# A minibinder against Bifidobacterium single-stranded DNA-binding protein

Target sequence: MALDPSIAVIRGRLAADPELRTTRGGANVASFRVLSSGWERDTAGQRVDVTPTSWQCEAWRDLADHIGASLVKGSQVIITAHPRTDHYQTRDGADRWATRWVVDDIGASLKTATVQITRTRRDHTPGPSTPPASAPAPNPTGPATDPFAGYGQPDPGYDDYEQSDPEF

Starting minibinder, 84 residues: GKSLELPGGLVIFKAVPDEYDPDGKDYRLIVEAASGEPFFAYIGADNEATFDESVNLSEEEKQALQDLAKALEKFEKAFDRLNQ

Structure prediction before any mutation:
Amino acid sequence: MALDPSIAVIRGRLAADPELRTTRGGANVASFRVLSSGWERDTAGQRVDVTPTSWQCEAWRDLADHIGASLVKGSQVIITAHPRTDHYQTRDGADRWATRWVVDDIGASLKTATVQITRTRRDHTPGPSTPPASAPAPNPTGPATDPFAGYGQPDPGYDDYEQSDPEF
Amino acid sequence: GKSLELPGGLVIFKAVPDEYDPDGKDYRLIVEAASGEPFFAYIGADNEATFDESVNLSEEEKQALQDLAKALEKFEKAFDRLNQ
Repeated sequence: MALDPSIAVIRGRLAADPELRTTRGGANVASFRVLSSGWERDTAGQRVDVTPTSWQCEAWRDLADHIGASLVKGSQVIITAHPRTDHYQTRDGADRWATRWVVDDIGASLKTATVQITRTRRDHTPGPSTPPASAPAPNPTGPATDPFAGYGQPDPGYDDYEQSDPEF
Repeated sequence: GKSLELPGGLVIFKAVPDEYDPDGKDYRLIVEAASGEPFFAYIGADNEATFDESVNLSEEEKQALQDLAKALEKFEKAFDRLNQ
């Protein structure tokens, strides 16, 4: 428990597919890096991209499994996470700090994608009229764990996204 | 400061138990690649070293981490036999 707790809200995209592992204690963990992009105007009024902020993230147990099943390189996400920092010294004695971000919760961003929801803690048994949980769009999400592999089928309520919004 | 140099130019500066798995024997390694890029690596239940794929490591660097994981497995098995 942190004496002075901090929580960040992180928006960005996965830099690579999540790396999954099982700890020696039997817990599942997902490790992944999130890139938060941005831009600003220079003194001439022109847009200049800023260097993305890189967030080294990890998620545990069921959340790790769901991340591995749902998200891939390029997936856009909204995360709440808290930091854990390790101190070390280099060979020449300089102090360094390495921070990782432990994910409390994560969602796929719907600004550029639609999703289909599948509940995993209770087996999804097909009934005669019970489809998997889904976005309002009639098309299923793309195969596997890429909820951002393009838009779902257009619906009038979904057409108000601006074309320039896929980058942060 | 203290460090462990591996083949391929990796340097491990710290190995800590993972506080989110207190009953496990996982190690979180604080590592710098030969390029100088810092990253975390882990040695988990399958005796494999893992790290975020966005870190650009040479094949020699990747092999060095895996060799470390296998060496730890051998020592753990030998230690278990001595404690029976």

The site on this single-stranded DNA-binding protein consists of strands, bearing residues such as Glu19, Arg33, Asp86 and Tyr88, and loops that include Arg24 and Arg91. Every structure and every effect on binding described here is computed, and none is measured.

Each trial makes mutations in the reference, meaning the best binder so far, and is compared with it. The first reference is the starting design, which has no reliable placement on the target.

## Around the target's loops

Trial 1. What happens with serine in place of Asp21, lysine in place of Arg28, and aspartate in place of both Glu53 and Glu76?

Prediction: Computed binding goes down. Neither this variant nor the reference settles convincingly on the target, so contacts cannot explain the difference.

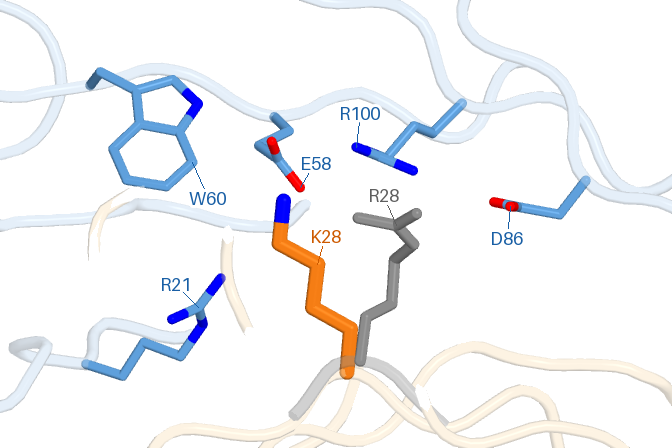
Lysine in place of Arg28, with the old side chain gray, the new one orange, and target residues including Asp86 and Arg100 blue. Dashes in these pictures mark polar contacts in a single prediction; the description keeps to bonds found in a majority of the models.

Trial 2. What does lysine in place of Gly24 do?

Prediction: It is expected to enhance affinity, and the variant becomes the reference. The binder now takes a defined position, with its loop residue Lys24 against target Arg24 and Gly25. Lysine and arginine are both positive, so the gain may come from added packing surface or from a loop made less flexible by losing glycine.

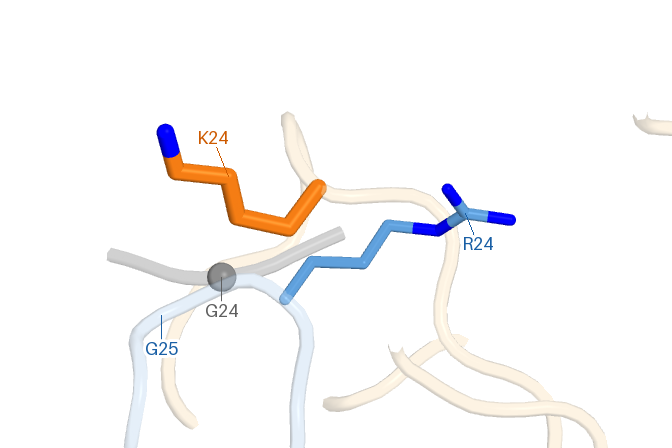
Lysine in place of Gly24, with target Arg24 and Gly25.

Trial 3. How does the binder fare with serine in place of Gly1, arginine in place of Lys25, phenylalanine in place of Tyr42 and leucine in place of Ala45?

Prediction: It comes out far behind and can no longer be placed reliably. In the reference, Gly1 makes backbone-to-backbone hydrogen bonds with target Thr90 and Arg91, as Ala45 does with target Thr22. Binder Tyr42 rests on target Arg21, and Lys25 grazes target Arg24. Larger side chains might disturb the close backbone pairing, but no mutation is isolated.

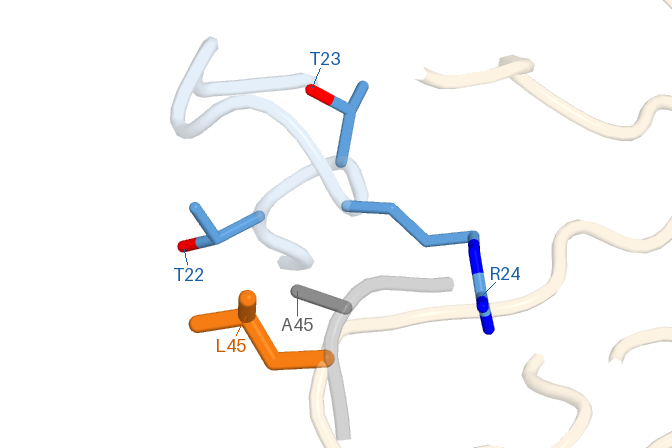
Leucine in place of Ala45, with target Thr22, Thr23 and Arg24.

Trial 4. What follows from alanine in place of Gly8 and aspartate in place of Tyr20?

Prediction: The pair is predicted to diminish binding, and the binder's position becomes uncertain. Neither original loop residue keeps a steady hold on the target, so the contacts leave this unexplained.

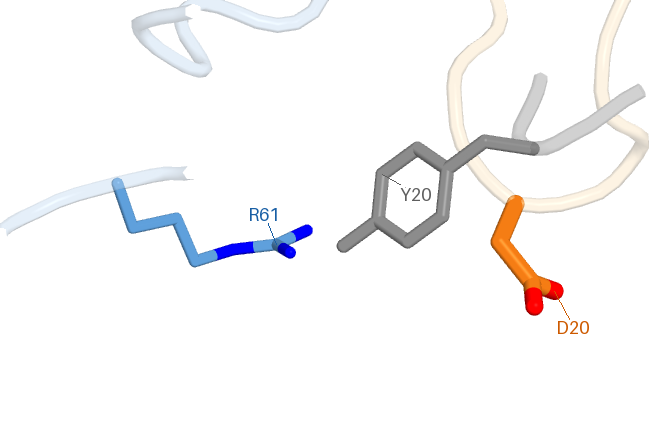
Aspartate in place of Tyr20, with the variant laid onto the reference's pose and target Arg61 drawn.

Trial 5. What is the effect of leucine in place of Ile30 and histidine in place of Asp52?

Prediction: This variant is predicted to bind worse, with no dependable docking. In the reference, Ile30 lies against target Asp86, Tyr88 and Ala98, while Asp52 forms a salt bridge with target Arg33. Histidine gives up the negative charge, and leucine moves the side chain's branch point. Either could be responsible.

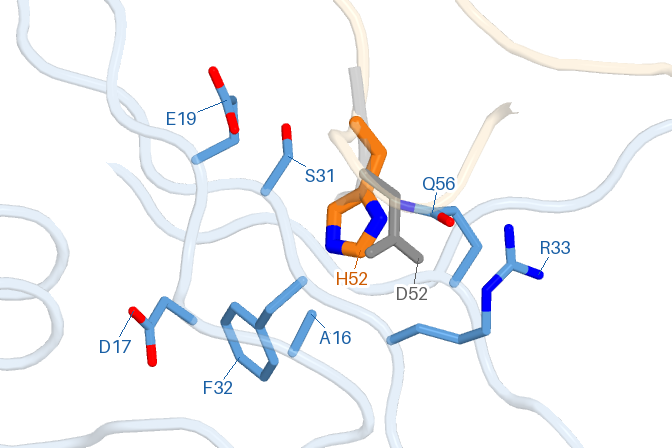
Histidine in place of Asp52, with target residues including Glu19, Ser31 and Arg33.

Trial 6. What about aspartate in place of Ser3 and glutamate in place of Lys25?

Prediction: Together they are expected to reduce affinity. Ser3 in the reference hydrogen-bonds to target Arg91, and Lys25 brushes target Arg24. Acids might seem natural partners for these arginines, yet the variant finds no clear position. Nearby opposite charge alone is apparently not enough.

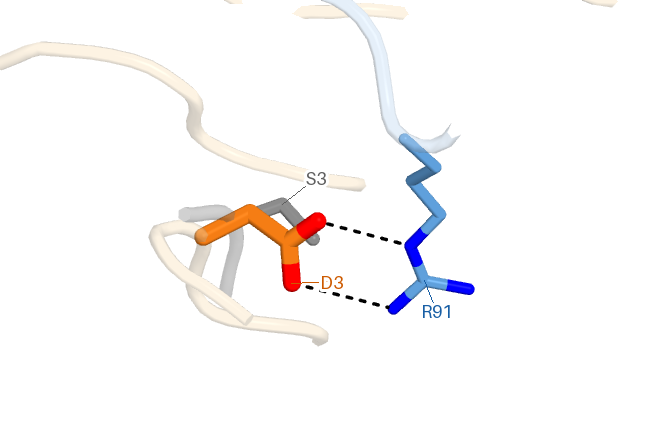
Aspartate in place of Ser3, with target Arg91.

## Near target Glu19, Tyr88 and Arg24

Trial 7. How does binding respond to proline in place of Glu53 and tyrosine in place of Phe75?

Prediction: Computed binding goes up sharply, and both mutations enter the reference. Binder Glu53 sits close to target Glu19, acid beside acid. Pro53 instead nestles against target Ala16 and Glu19, and binder Thr50 gains contact with that glutamate too. Relief of repulsion, perhaps with a stiffer loop, is a plausible reason. Helix position 75 has no lasting target contact before or after, though its contribution cannot be separated.

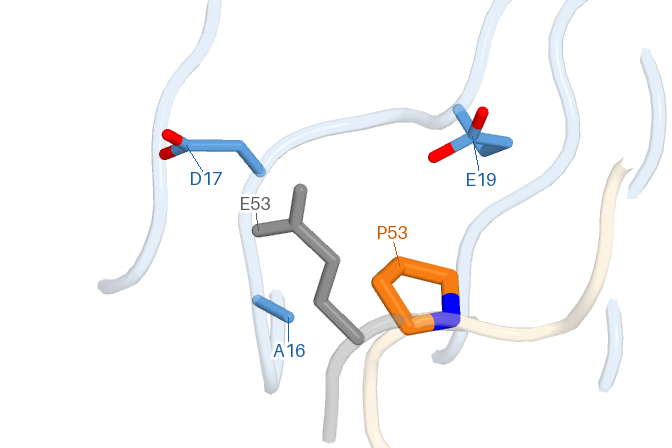
Proline in place of Glu53, with target Ala16, Asp17 and Glu19.

Trial 8. What does tyrosine in place of Phe13 do?

Prediction: Computed binding is about level, so the reference keeps Phe13. Either ring reaches from the binder's second strand to target Tyr88 and Thr90. The extra hydroxyl seems tolerated but finds no new partner.

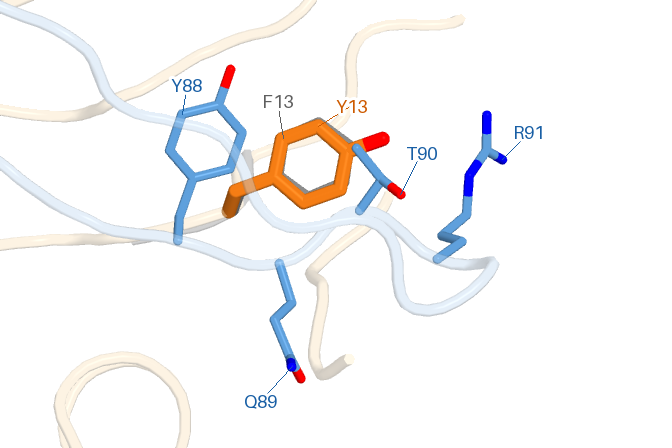
Tyrosine in place of Phe13, with target Tyr88 through Arg91.

Trial 9. What happens with valine in place of Leu72?

Prediction: The variant comes out behind and is set aside. Both side chains only skim target Arg24 from the binder's helix, and binder Asp26 even gains a salt bridge to that arginine. The contacts do not account for the loss.

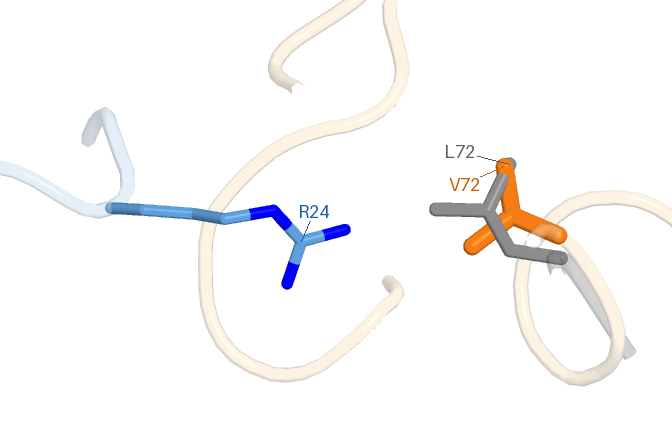
Valine in place of Leu72, with target Arg24.

Trial 10. What comes of glycine in place of Phe13 and proline in place of Glu32?

Prediction: The design is predicted to bind far worse, and its placement becomes unreliable. Glycine removes the ring that covers target Tyr88 and Thr90, residues that binder Glu32 hardly reaches. Both mutations also fall in strands, where glycine is very flexible and proline lacks a backbone hydrogen-bond donor. Lost packing, a weakened sheet or both may be involved.

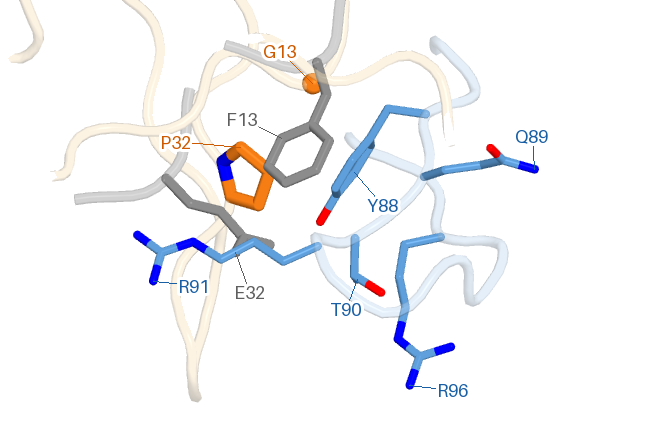
Glycine in place of Phe13 and proline in place of Glu32, with target residues including Tyr88 and Thr90.

## Along the target from Thr22 to Arg24

Trial 11. How does tyrosine in place of Asp26 fare?

Prediction: It is expected to reduce affinity greatly, leaving no trustworthy docking. The binder's loop residue Asp26 fits against target Thr23 and Arg24 and hydrogen-bonds to the arginine's backbone. A bulky neutral ring probably cannot reproduce this compact polar fit.

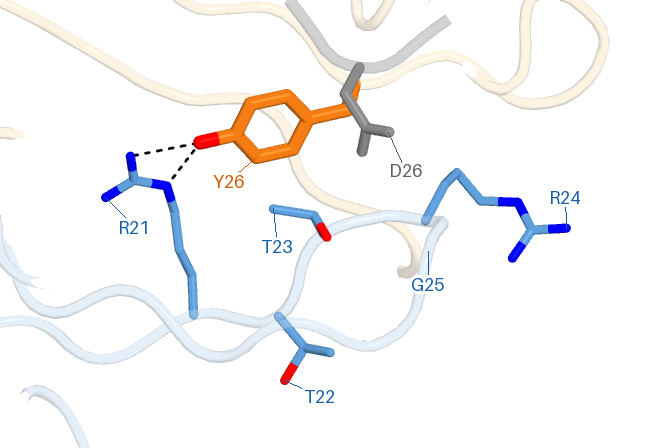
Tyrosine in place of Asp26, with target Arg21 through Gly25.

Trial 12. What results from aspartate in place of Tyr20, valine in place of Pro38, glutamate in place of Asp46 and valine in place of Leu72?

Prediction: The combination is predicted to boost binding, and all four mutations join the reference. Whereas Tyr20 has no steady partner, Asp20 hydrogen-bonds to target Thr23 and lies against it and target Trp60. The other contacts remain faint, position 38 with target Tyr88 and positions 46 and 72 with target Arg24.

Asp20 is a tempting explanation, but it also appears in the losing pair of trial 4, and Val72 alone loses in trial 9. The effects seem to depend on the surrounding sequence, so credit belongs to the set.

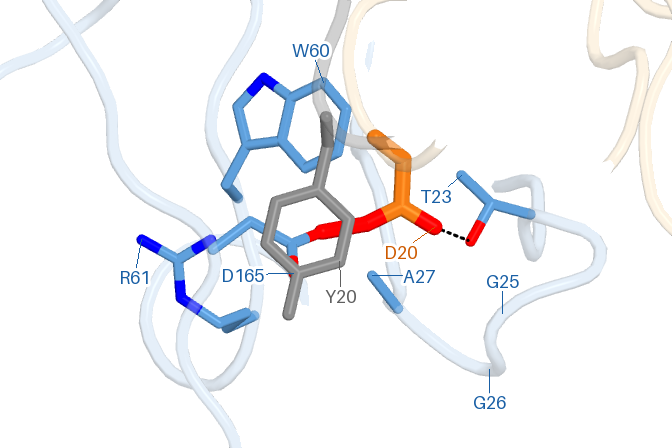
Aspartate in place of Tyr20, with target residues including Thr23 and Trp60.

## Across the target's strands

Trial 13. What happens with proline in place of both Lys14 and Lys25, tyrosine in place of Phe40 and aspartate in place of Ala45?

Prediction: Computed binding goes down steeply. Pro14 loses lysine's hydrogen bond to the backbone of target His87 and its packing with target His87 and Tyr88. Pro25 loses a backbone hydrogen bond to target Arg24, and Asp45 trades backbone pairing with target Thr22 for contact with target Arg24.

Tyr40 keeps most of phenylalanine's packing and adds hydrogen bonds to target Asp86 and the backbone of target Ala98. Meanwhile, the salt bridge to target Arg21 passes from binder Asp18 to Asp26. The lost backbone bonds may outweigh the additions, though no single mutation can be blamed.

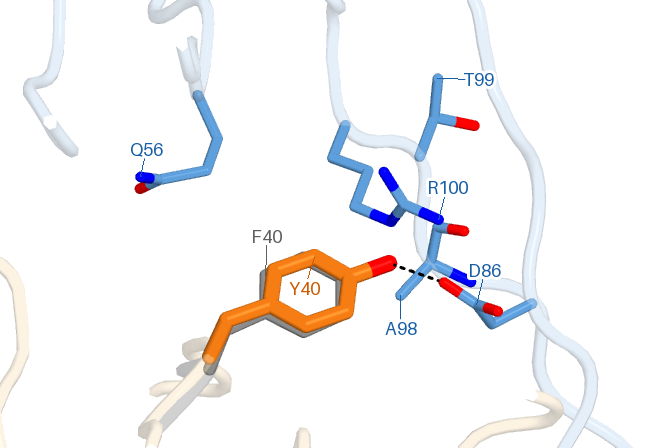
Tyrosine in place of Phe40, with target Gln56, Asp86 and Ala98 through Arg100.

Trial 14. What is the effect of aspartate in place of Glu5, lysine in place of Phe13, glycine in place of Lys14 and histidine in place of Phe51?

Prediction: The variant comes out far behind, and the binder shifts on the target. The shorter Asp5 loses the salt bridge to target Arg91. Lys13 only grazes target Tyr88 and Gln89, Gly14 lets go of target His87 and Tyr88, and His51 loses a faint contact with target Glu19. Contacts elsewhere rearrange, including a new salt bridge from binder Asp20 to target Arg84, but apparently do not make up for the losses.

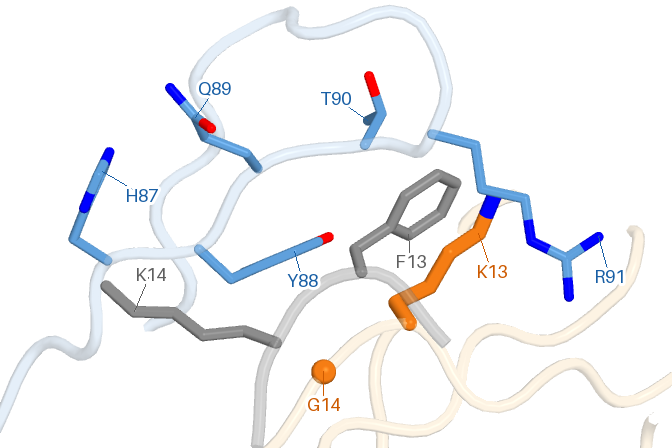
Lysine in place of Phe13 and glycine in place of Lys14, with target His87 through Arg91.

Trial 15. What about tryptophan in place of the binder's Glu19 and threonine in place of Val38?

Prediction: These mutations are predicted to diminish binding. Loop position 19 makes no steady target contact either way, and strand position 38 still just brushes target Tyr88. Binder Lys24 loses its backbone hydrogen bond to target Arg24, which hints at an indirect effect.

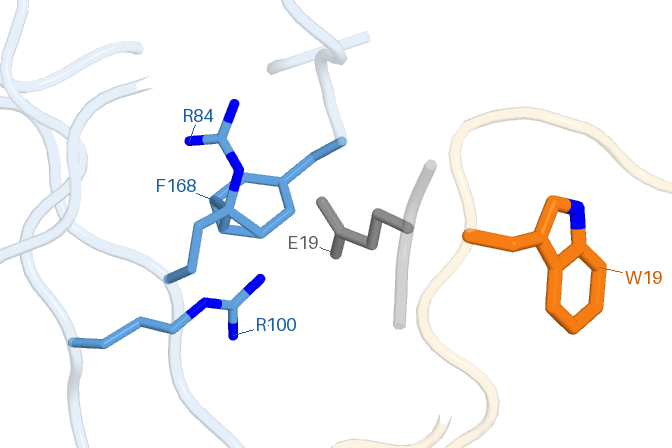
Tryptophan in place of binder Glu19, with target Arg84, Arg100 and Phe168.

Trial 16. How does binding respond to tyrosine in place of Glu37?

Prediction: Expected affinity hardly changes, and the reference stays. On the binder's fourth strand, a salt bridge to target Arg33 becomes a hydrogen bond, while binder Lys24 stops packing against target Arg24. A neutral polar partner may be sufficient at position 37.

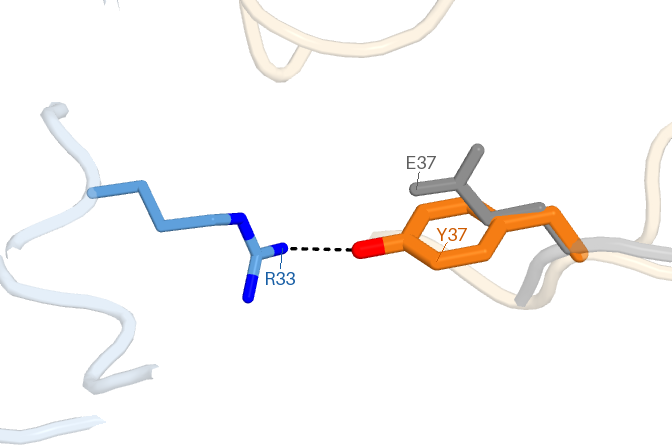
Tyrosine in place of Glu37, with target Arg33.

Trial 17. What does phenylalanine in place of Ile30 do?

Prediction: The variant is predicted to bind much worse. From the binder's third strand, the ring keeps isoleucine's contacts with target Asp86 and Tyr88 and adds target Ala98, but binder Phe40 loses target Thr99. The ring may crowd its neighbor. Leucine here also belongs to a losing variant, in trial 5, which is consistent with a preference for isoleucine's particular shape.

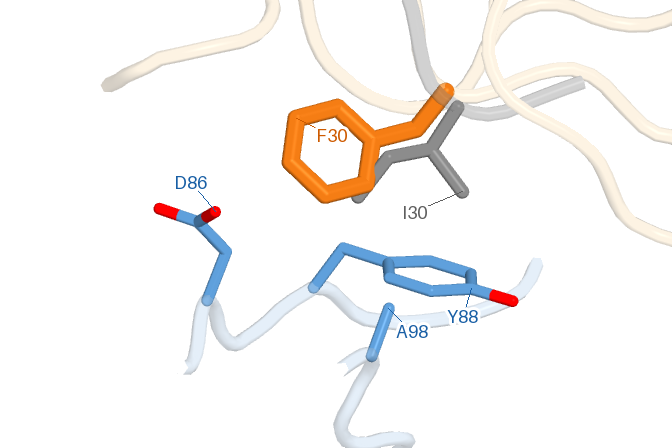
Phenylalanine in place of Ile30, with target Asp86, Tyr88 and Ala98.

## The whole interface

The best design is the reference from trial 12: GKSLELPGGLVIFKAVPDEDDPDKKDYRLIVEAASGEVFFAYIGAENEATFDPSVNLSEEEKQALQDLAKAVEKYEKAFDRLNQ

It carries Asp20, Lys24, Val38, Glu46, Pro53, Val72 and Tyr75. It comes out far ahead of the start in the prediction, and its interface is modelled with confidence.

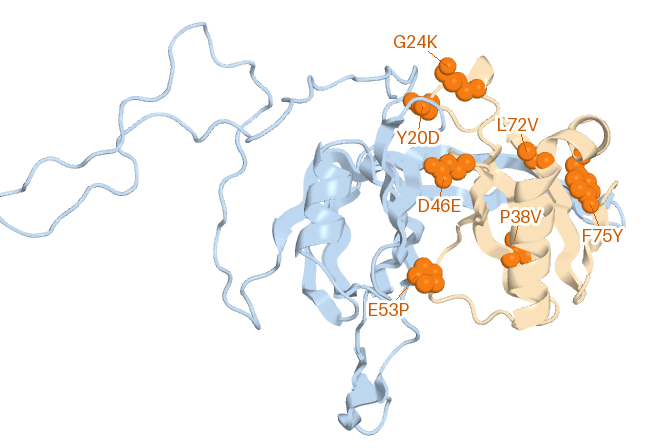
The whole final complex, with the target pale blue, the binder pale orange and side chains that differ from the start as orange spheres.

Around target Thr22 to Arg24, the predictions favor a close polar fit: lysine over glycine at binder position 24, a compact aspartate at 26, and backbone hydrogen bonds from Lys25 and Ala45. Binder Asp20 extends this patch, though it is supported only in combination. Beside target Glu19, they favor the design with uncharged proline at 53 over those with an acid there.

Against the target's strands, the favored binder has an aromatic ring at 13, lysine at 14, isoleucine at 30 and phenylalanine at 40. Its Glu5, Asp18 and Asp52 pair with target Arg91, Arg21 and Arg33, respectively, and its Arg28 pairs with target Asp86. Position 37 accepts glutamate or tyrosine.

The predictions argue most directly against bulky rings at 26 and 30. With less certainty, because the mutations come in groups, they also disfavor removing the ring at 13, enlarging Ala45, and putting proline at 14, 25 or 32.